# A nanobody at an aspartate-bearing helix of a pyridoxamine 5'-phosphate oxidase family protein

An aspartate on a helix near the N-terminus marked this site on a pyridoxamine 5'-phosphate oxidase family protein from Micrococcaceae. Nearby lay a short strand and a second helix.

Target sequence: MSVEITDHMAKVLDEQLAFIATSSSDGAPNIGPKGSIGVLDDTALIYDETTGGQTLDNIQEGSQIVIAVVDRQWKNGYRFTGRAEILDAGDIFDQRVAARKARGKTPQICSVLIHLDDISTFRPV

Starting nanobody: QVQLQESGGGLVQAGDSLRLSCTTSGSTFSIYRMGWFRQAPGEEREFGASIISTGITNYADSVKGRFTISRDNAKNTVYLQMNSLKAEDTAVYYCAAAVVGVKIGDEGGFYWGQGTQVTVSS

Structure prediction before any mutation:
């Protein structure tokens, strides 16, 4: 079954803070907000890693990624599951560095491309 | 850097249609989410619509169903087709661009055009 990103999923990601969950190789969970998560194309999300903390460490150890986001009215939630590709050079990385610089922000450590394996929906409680 | 030039604004009657265009220069058009915002007199600028290079769109509830955003990647141009215009659609319309991931409310993350006036009379 192929992953399909709907217009509403893109809208919610464009508007709301999303949270990214990873785990260490020992299974320790980690979750944090990422303010730059967006839809790159039909099957992928992307974000900028700026802090280099536990999320990046877990990704470098091969963690699966789960992203959760909820719409403003708390009627719909989406869970995106995927695997990471770290971008630390090349066109996409360089252009995101330039966009951050134009906003007065330091370069990201890397950009993380998330190749989606599954999307599920839920109703927030 | 990305530079944006809007066109197509003007004075129209309620119920009319109008098509705005925005051309881009500088950076590669296909890597940006393109969009339209508007600002009515005395109000804060508000999001209208956006589109990424693959055609996924996002519409504000206030314009969904009446406005259609589209893009022509070969011409580096984004369009806003506005149908069934109402007096409350009177505003300056701004073309905007940001790399994907910049939130709609983070206006410092967007490149902005100079705006084009749309006035809808009764």
């Amino acid at each position: 079954m192929s992953v399909e990103i709907t217009d509403h999923m893109a809208k919610v990601l464009d508007e709301q803070l999303a949270f990214i969950a990873t785990s260490s190789s020992d299974g320790a969970p980690n979750i944090g907000p990422k303010g730059s998560i967006g839809v790159l194309d039909d099957t992928a999300l992307i974000y900028d890693e700026t802090t280099g903390g536990q999320t990046l460490d877990n990704i470098q150890e091969g963690s699966q990624i789960v992203i959760a986001v909820v719409d403003r009215q708390w009627k719909n939630g989406y869970r995106f599951t995927g695997r990471a590709e770290i971008l630390d050079a090349g066109d996409i990385f360089d252009q995101r560095v330039a966009a951050r610089k134009a906003r007065g922000k330091t370069p990201q450590i890397c950009s993380v491309l998330i190749h989606l394996d599954d999307i599920s929906t839920f109703r927030p409680v | 850097q990305v530079q944006l030039q809007e066109s197509g604004g003007g004075l129209v009657q309620a119920g009319d249609s109008l098509r705005l265009s925005c051309t881009t220069s500088g950076s590669t058009f296909s890597i940006y989410r393109m969009g339209w915002f508007r600002q009515a007199p005395g109000e804060e600028r508000e999001f209208g619509a956006s589109i990424i290079s693959t055609g996924i769109t996002n519409y504000a509830d206030s314009v969904k169903g009446r406005f259609t955003i589209s893009r022509d990647n070969a011409k580096n141009t984004v369009y806003l087709q506005m149908n069934s215009l109402k007096a409350e659609d009177t505003a300056v319309y701004y073309c905007a661009a940001a790399v994907v991931g910049v939130k709609i409310g983070d206006e410092g993350g967007f490149y902005w055009g100079q705006g084009t006036q749309v006035t809808v009379s009764s």

The structures were predicted, and every verdict on binding was computed from them, not measured. Numbering runs sequentially along each chain, not by an antibody scheme.

That aspartate, the target's D14, was met by binder R33, N58, K103 and I104. Each design made substitutions in the template, the best binder so far, beginning with the starting nanobody.

## The second helix and the CDR3 loop

The first design combined I31Y, V102A and Y111D. Binder I31 had packed on target Q95, while V102 grazed target R103 and Y111 grazed target A99 and A102. Given these substitutions, predicted binding dropped. Y31 added a backbone hydrogen bond to Q95, and D111 a salt bridge to R103. However, binder K103 and I104 lost hydrogen bonds to the backbones of target I37 and D14, which may have outweighed the gains.

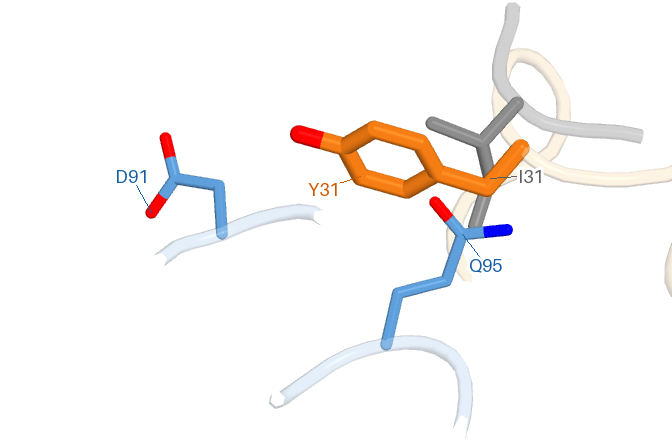
I31Y near target D91 and Q95, with the old side chain gray, the new one orange and target residues blue. Dashes in these pictures mark polar contacts in a single prediction; some don't hold up in repeat predictions, and the text doesn't count them.

Next came G101F and Y111W. Binder G101 had lain lightly against target G35 through G38, and Y111 against the second helix. As I read the prediction, the pair was a large loss for binding. No reliable pose emerged, perhaps because a phenyl ring could not fit where glycine had been.

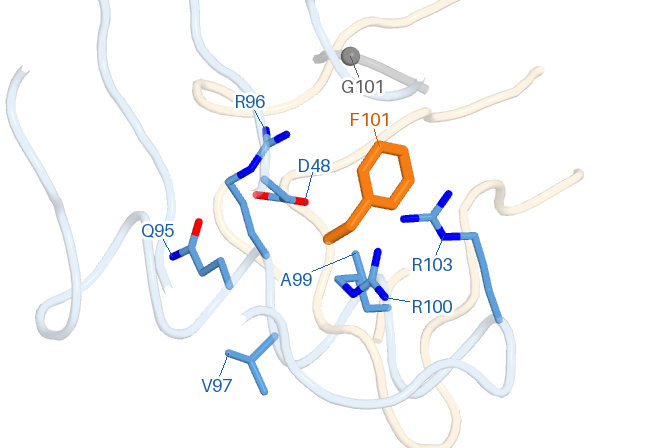
G101F laid onto the template's pose, near target D48, R96 and R100.

Another design carried Y59V, D106T and G109L. The backbone of binder Y59 had hydrogen-bonded to target K11, D106 had formed a salt bridge with target R103, and G109 had brushed that arginine. This variant's predicted binding was weaker than the template's. V59 only grazed K11, and T106 and L109 made no lasting contact. Neutral threonine could not replace the charge pair, and a new salt bridge from binder D61 to K11 apparently did not compensate.

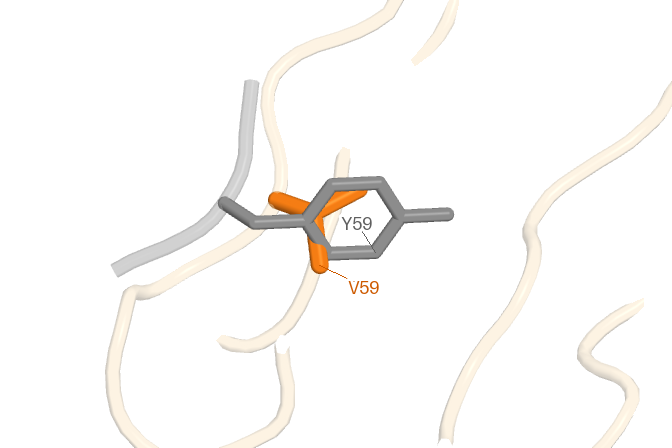
Y59V, with no target residue close enough to be drawn.

T28S, G101E and Y111D altered binder residues that had only skimmed target Q95, the G35 to G38 stretch and the second helix, respectively. With them in place, predicted binding fell sharply. The complex had no dependable pose. Y111D had been compatible with one earlier, so suspicion fell on the bulky, charged E101.

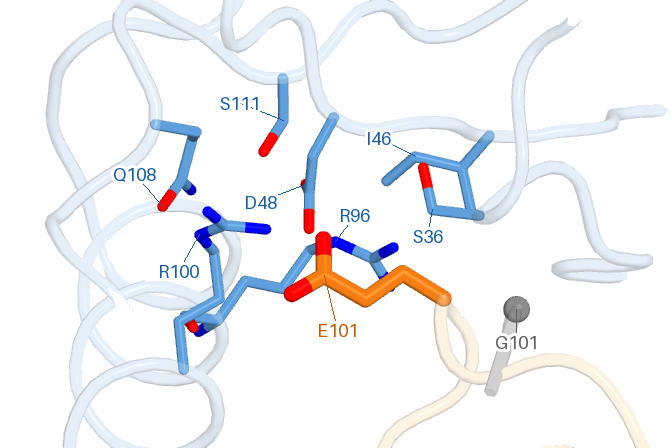
G101E laid onto the template's pose, near target S36, D48 and R96.

## The side chains around D14

R33F and V102I were tried together. Binder R33 had packed on target D14 and formed a salt bridge with it, whereas V102 had scarcely reached target R103. Given this pair, computed binding dropped steeply. The model settled on no convincing arrangement, plausibly because phenylalanine offered the carboxylate neither charge nor hydrogen bonds.

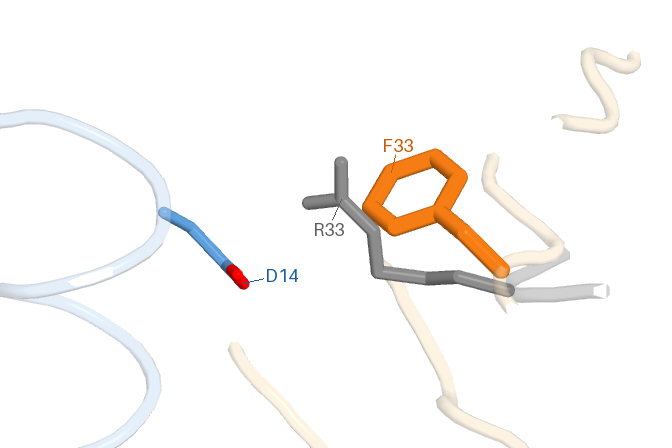
R33F laid onto the template's pose, beside target D14.

The next design joined G101Q, K103G and Y111F. Binder K103 had packed on target D14 and hydrogen-bonded to the backbones of L13 and I37, while the other two made only glancing contacts. I took the prediction as a heavy loss for binding. No trustworthy pose remained. Removing an amine suited to backbone carbonyls could have been responsible, as could crowding at position 101.

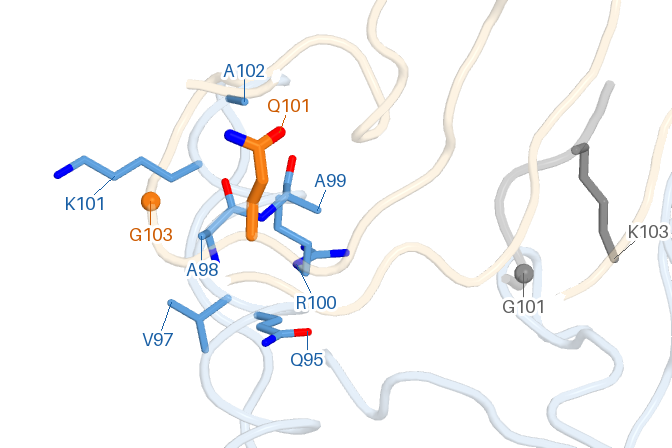
K103G and G101Q laid onto the template's pose, near target Q95, A99 and R100.

R33H, N58F and G109A followed. Binder R33 had paired with target D14, N58 had hydrogen-bonded to D14 and packed on K11, and G109 had grazed target R103. This variant's modelled binding was far weaker than the template's. Its pose was unresolved. Histidine is short and mostly neutral, and phenylalanine lacks a polar tip, so D14 probably lost partners.

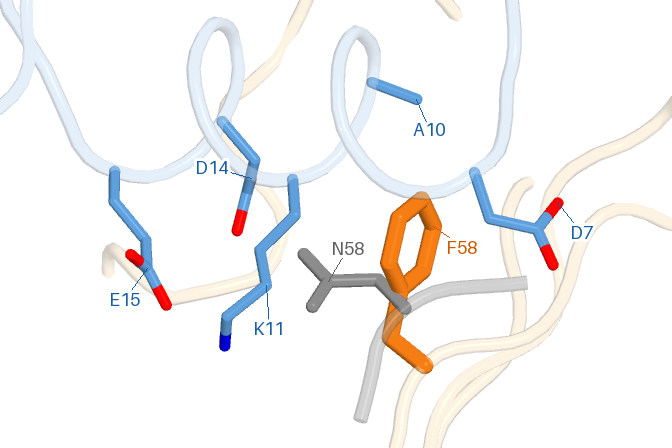
N58F near target A10, K11 and D14.

## CDR1 and the strand

S27A and S30T changed binder serines that had no steady hold on the target. With both in place, predicted binding rose, and this design became the template. The new residues barely reached target Q95 and L40, but binder T28 gained hydrogen bonds to D91 and Q95, and I31 packed on L40. Some CDR2 contacts lapsed. The benefit seemed indirect, perhaps a reseating of CDR1.

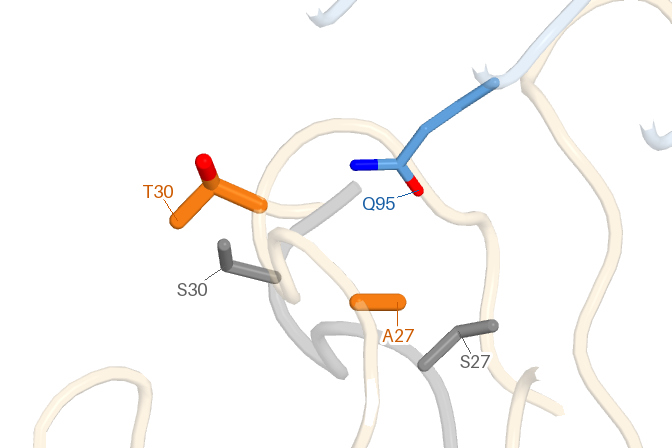
S27A and S30T near target Q95.

G55S, V99L and V100A came next. Binder G55 had made no stable contact, V99 had packed on target R96 and A99, and V100 had covered G38, V39 and L40 while its backbone bonded to R96. Given these substitutions, predicted binding rose, and all were carried into the template. L99 packed on Q95 and R96, A100 kept G38 and the backbone bond, and S55 grazed D7 and D42. A smaller residue against the strand and a longer one against the helix may have fitted better, though neither was tested alone.

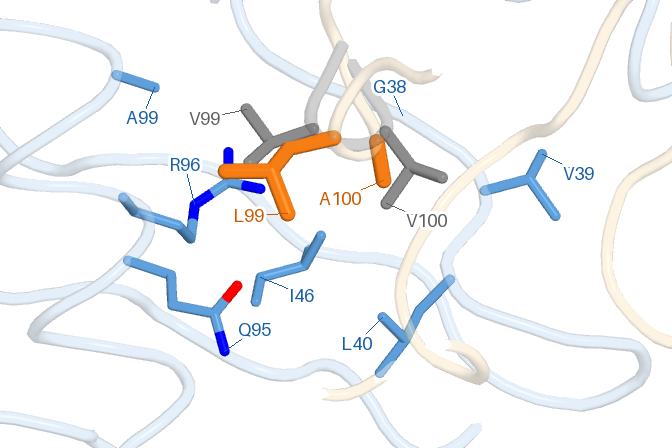
V100A and V99L among target G38, V39, L40, Q95 and R96.

In the design with Y32T, R33K and S53G, the replaced binder residues had hydrogen-bonded to target Q95, paired with D14 and packed on D41, respectively. To my eye, the prediction showed a large loss for binding. The nanobody shifted, T32 packed on target V39, and CDR1 lost contacts with D91 and I92. K33 retained the salt bridge, so that charge pair was evidently not enough.

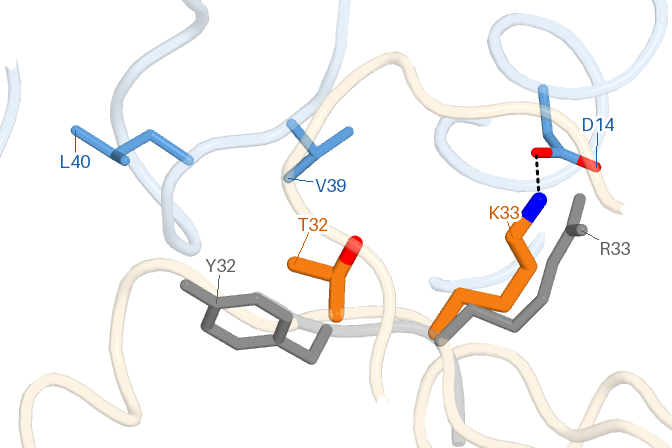
Y32T and R33K near target D14, V39 and L40, with the old binder laid onto the new pose.

Y32N, S53G and I56Y removed the same partners of target Q95 and D41, along with an isoleucine that had packed on I5 and D42. This variant's expected binding was much weaker than the template's. The pose moved again, with Y56 on target D7, H8 and K11 and N32 barely reaching V39. Both shifted designs lacked Y32 and S53, suggesting that one or both held the orientation.

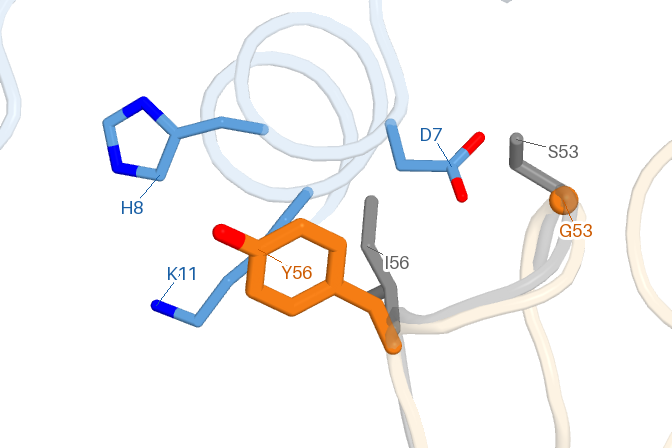
I56Y and S53G near target D7, H8 and K11, with the old binder laid onto the new pose.

## CDR3 and CDR2 on either side of the first helix

G101S, D106T and G109P altered the binder glycine beside target G35 through G38, the salt bridge to target R103 and the glycine skimming that arginine. With these in place, predicted binding fell a long way. S101 packed on target S36 and hydrogen-bonded to R96, but binder A100 lost its hold on G38 and R96. T106 and P109 made no steady contact. Even serine seemed to displace its neighbour, although the missing salt bridge may also have mattered.

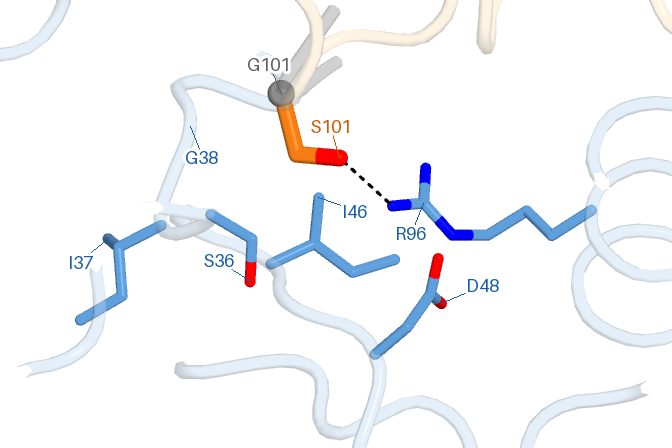
G101S near target S36, G38 and R96.

T30S, N58Y and Y111N were then combined. In this template binder N58 only brushed target K11, and the other two had no persistent contact. Given the three, computed binding rose, and the design became the template. Y58 packed on target A10, K11 and D14 and hydrogen-bonded to D14, while binder K103 and I104 gained bonds to the backbones of Q16 and D14. S30 and N111 stayed disengaged. Tyrosine was thus the likeliest contributor, offering a ring for the helix and a hydroxyl that the earlier phenylalanine lacked.

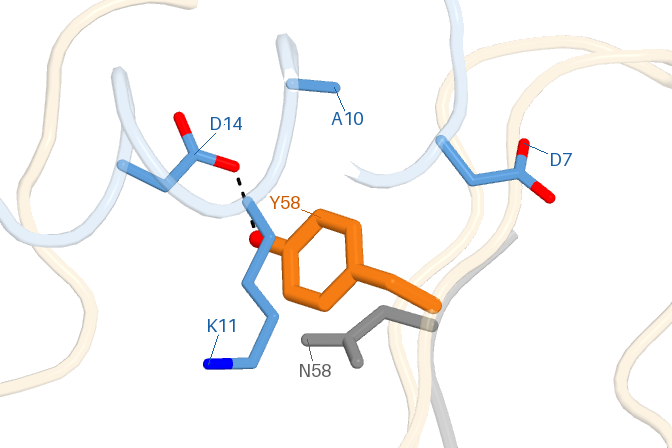
N58Y beside target D7, A10, K11 and D14.

T57M was paired with G101S. The backbone of binder T57 had bonded to target D7, and G101 still skimmed G35 through G38. As I saw it, this was a large predicted loss for binding. M57 kept the backbone bond. S101 again engaged target S36 and R96, while binder A100, K103 and I104 lost hydrogen bonds. With D106 intact this time, the evidence pointed more firmly to serine disturbing CDR3.

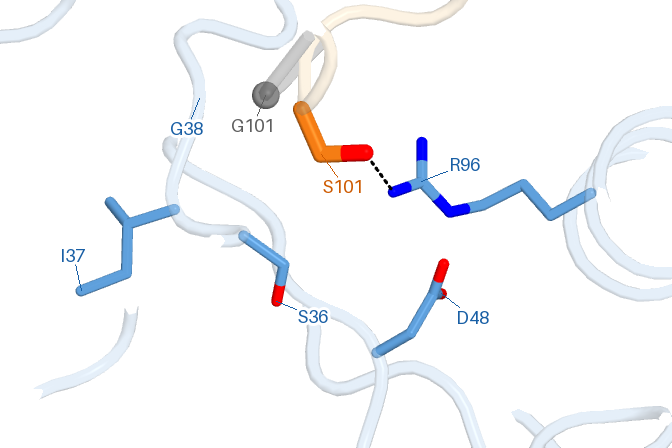
G101S near target S36, I37 and R96.

## The edges at I92 and D42

I31M, S55T and T57H replaced binder residues that had packed on target I92 and Q95, hydrogen-bonded to D42 and bonded through the backbone to D7, respectively. This variant's predicted binding was on par with the template's, and the template was kept. T55 and H57 preserved those bonds, as expected of a retained hydroxyl and a main-chain contact. M31 also reached D91, perhaps offsetting the loss of binder T28's bond to it.

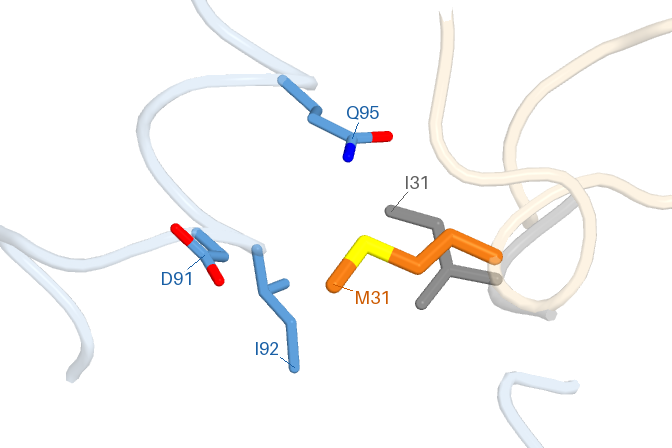
I31M against target D91, I92 and Q95.

A27T, I31V and I56H came together. Binder A27 had grazed target Q95, I31 had packed on I92 and Q95, and I56 on I5 and D42. With these in place, predicted binding fell sharply. T27 lost touch, the shorter V31 no longer packed on I92, and binder T28 released D91. H56 gained hydrogen bonds to D7, D42 and the I5 backbone. These may have repaid too little of the cost of shedding water, but the contacts alone did not explain so large a fall.

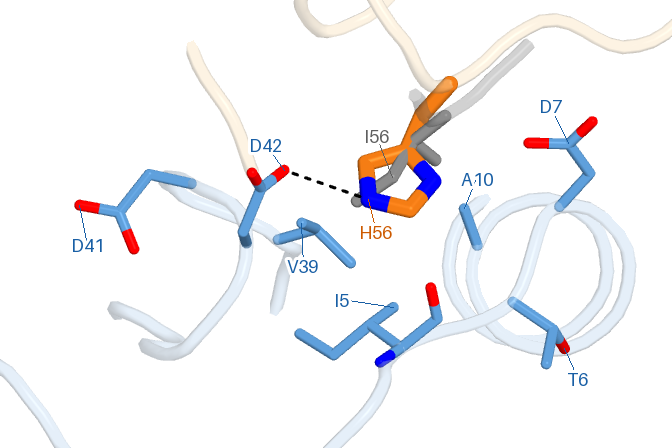
I56H near target I5, T6, D7 and D42.

## The whole interface

The best design was the template formed by T30S, N58Y and Y111N. It differed from the start by S27A, G55S, N58Y, V99L, V100A and Y111N, with a confidently modelled interface and much stronger predicted binding.

Final nanobody: QVQLQESGGGLVQAGDSLRLSCTTSGATFSIYRMGWFRQAPGEEREFGASIISTSITYYADSVKGRFTISRDNAKNTVYLQMNSLKAEDTAVYYCAAALAGVKIGDEGGFNWGQGTQVTVSS

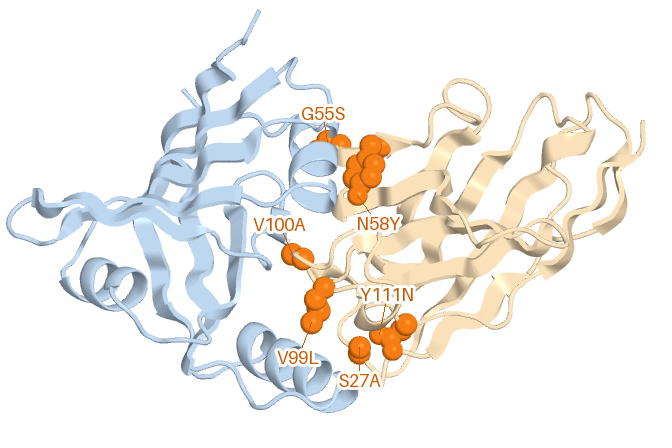
The final complex, with the target pale blue, the binder pale orange and side chains that differ from the start as orange spheres.

Since substitutions always came in groups, preferences at single positions remained inferences. Around target D14, the predictions favored binder R33 for its charge, Y58 for its ring and hydroxyl, K103 for reaching backbone carbonyls, and I104 for packing and a main-chain bond. Against the strand they favored a small A100 and glycine at 101, since every replacement of that glycine accompanied a large loss.

Along the second helix, they favored binder T28 and Y32 as hydrogen-bonding partners, isoleucine or methionine at 31, L99 against target R96, and acidic D106 opposite target R103. Near target D42, they favored small hydroxyl side chains at binder 53 and 55 and isoleucine at 56, while 57 tolerated change. They argued against any side chain at 101, against removing the charges at 33, 103 or 106, and against buying new contacts at the expense of CDR3's hydrogen bonds to the target backbone.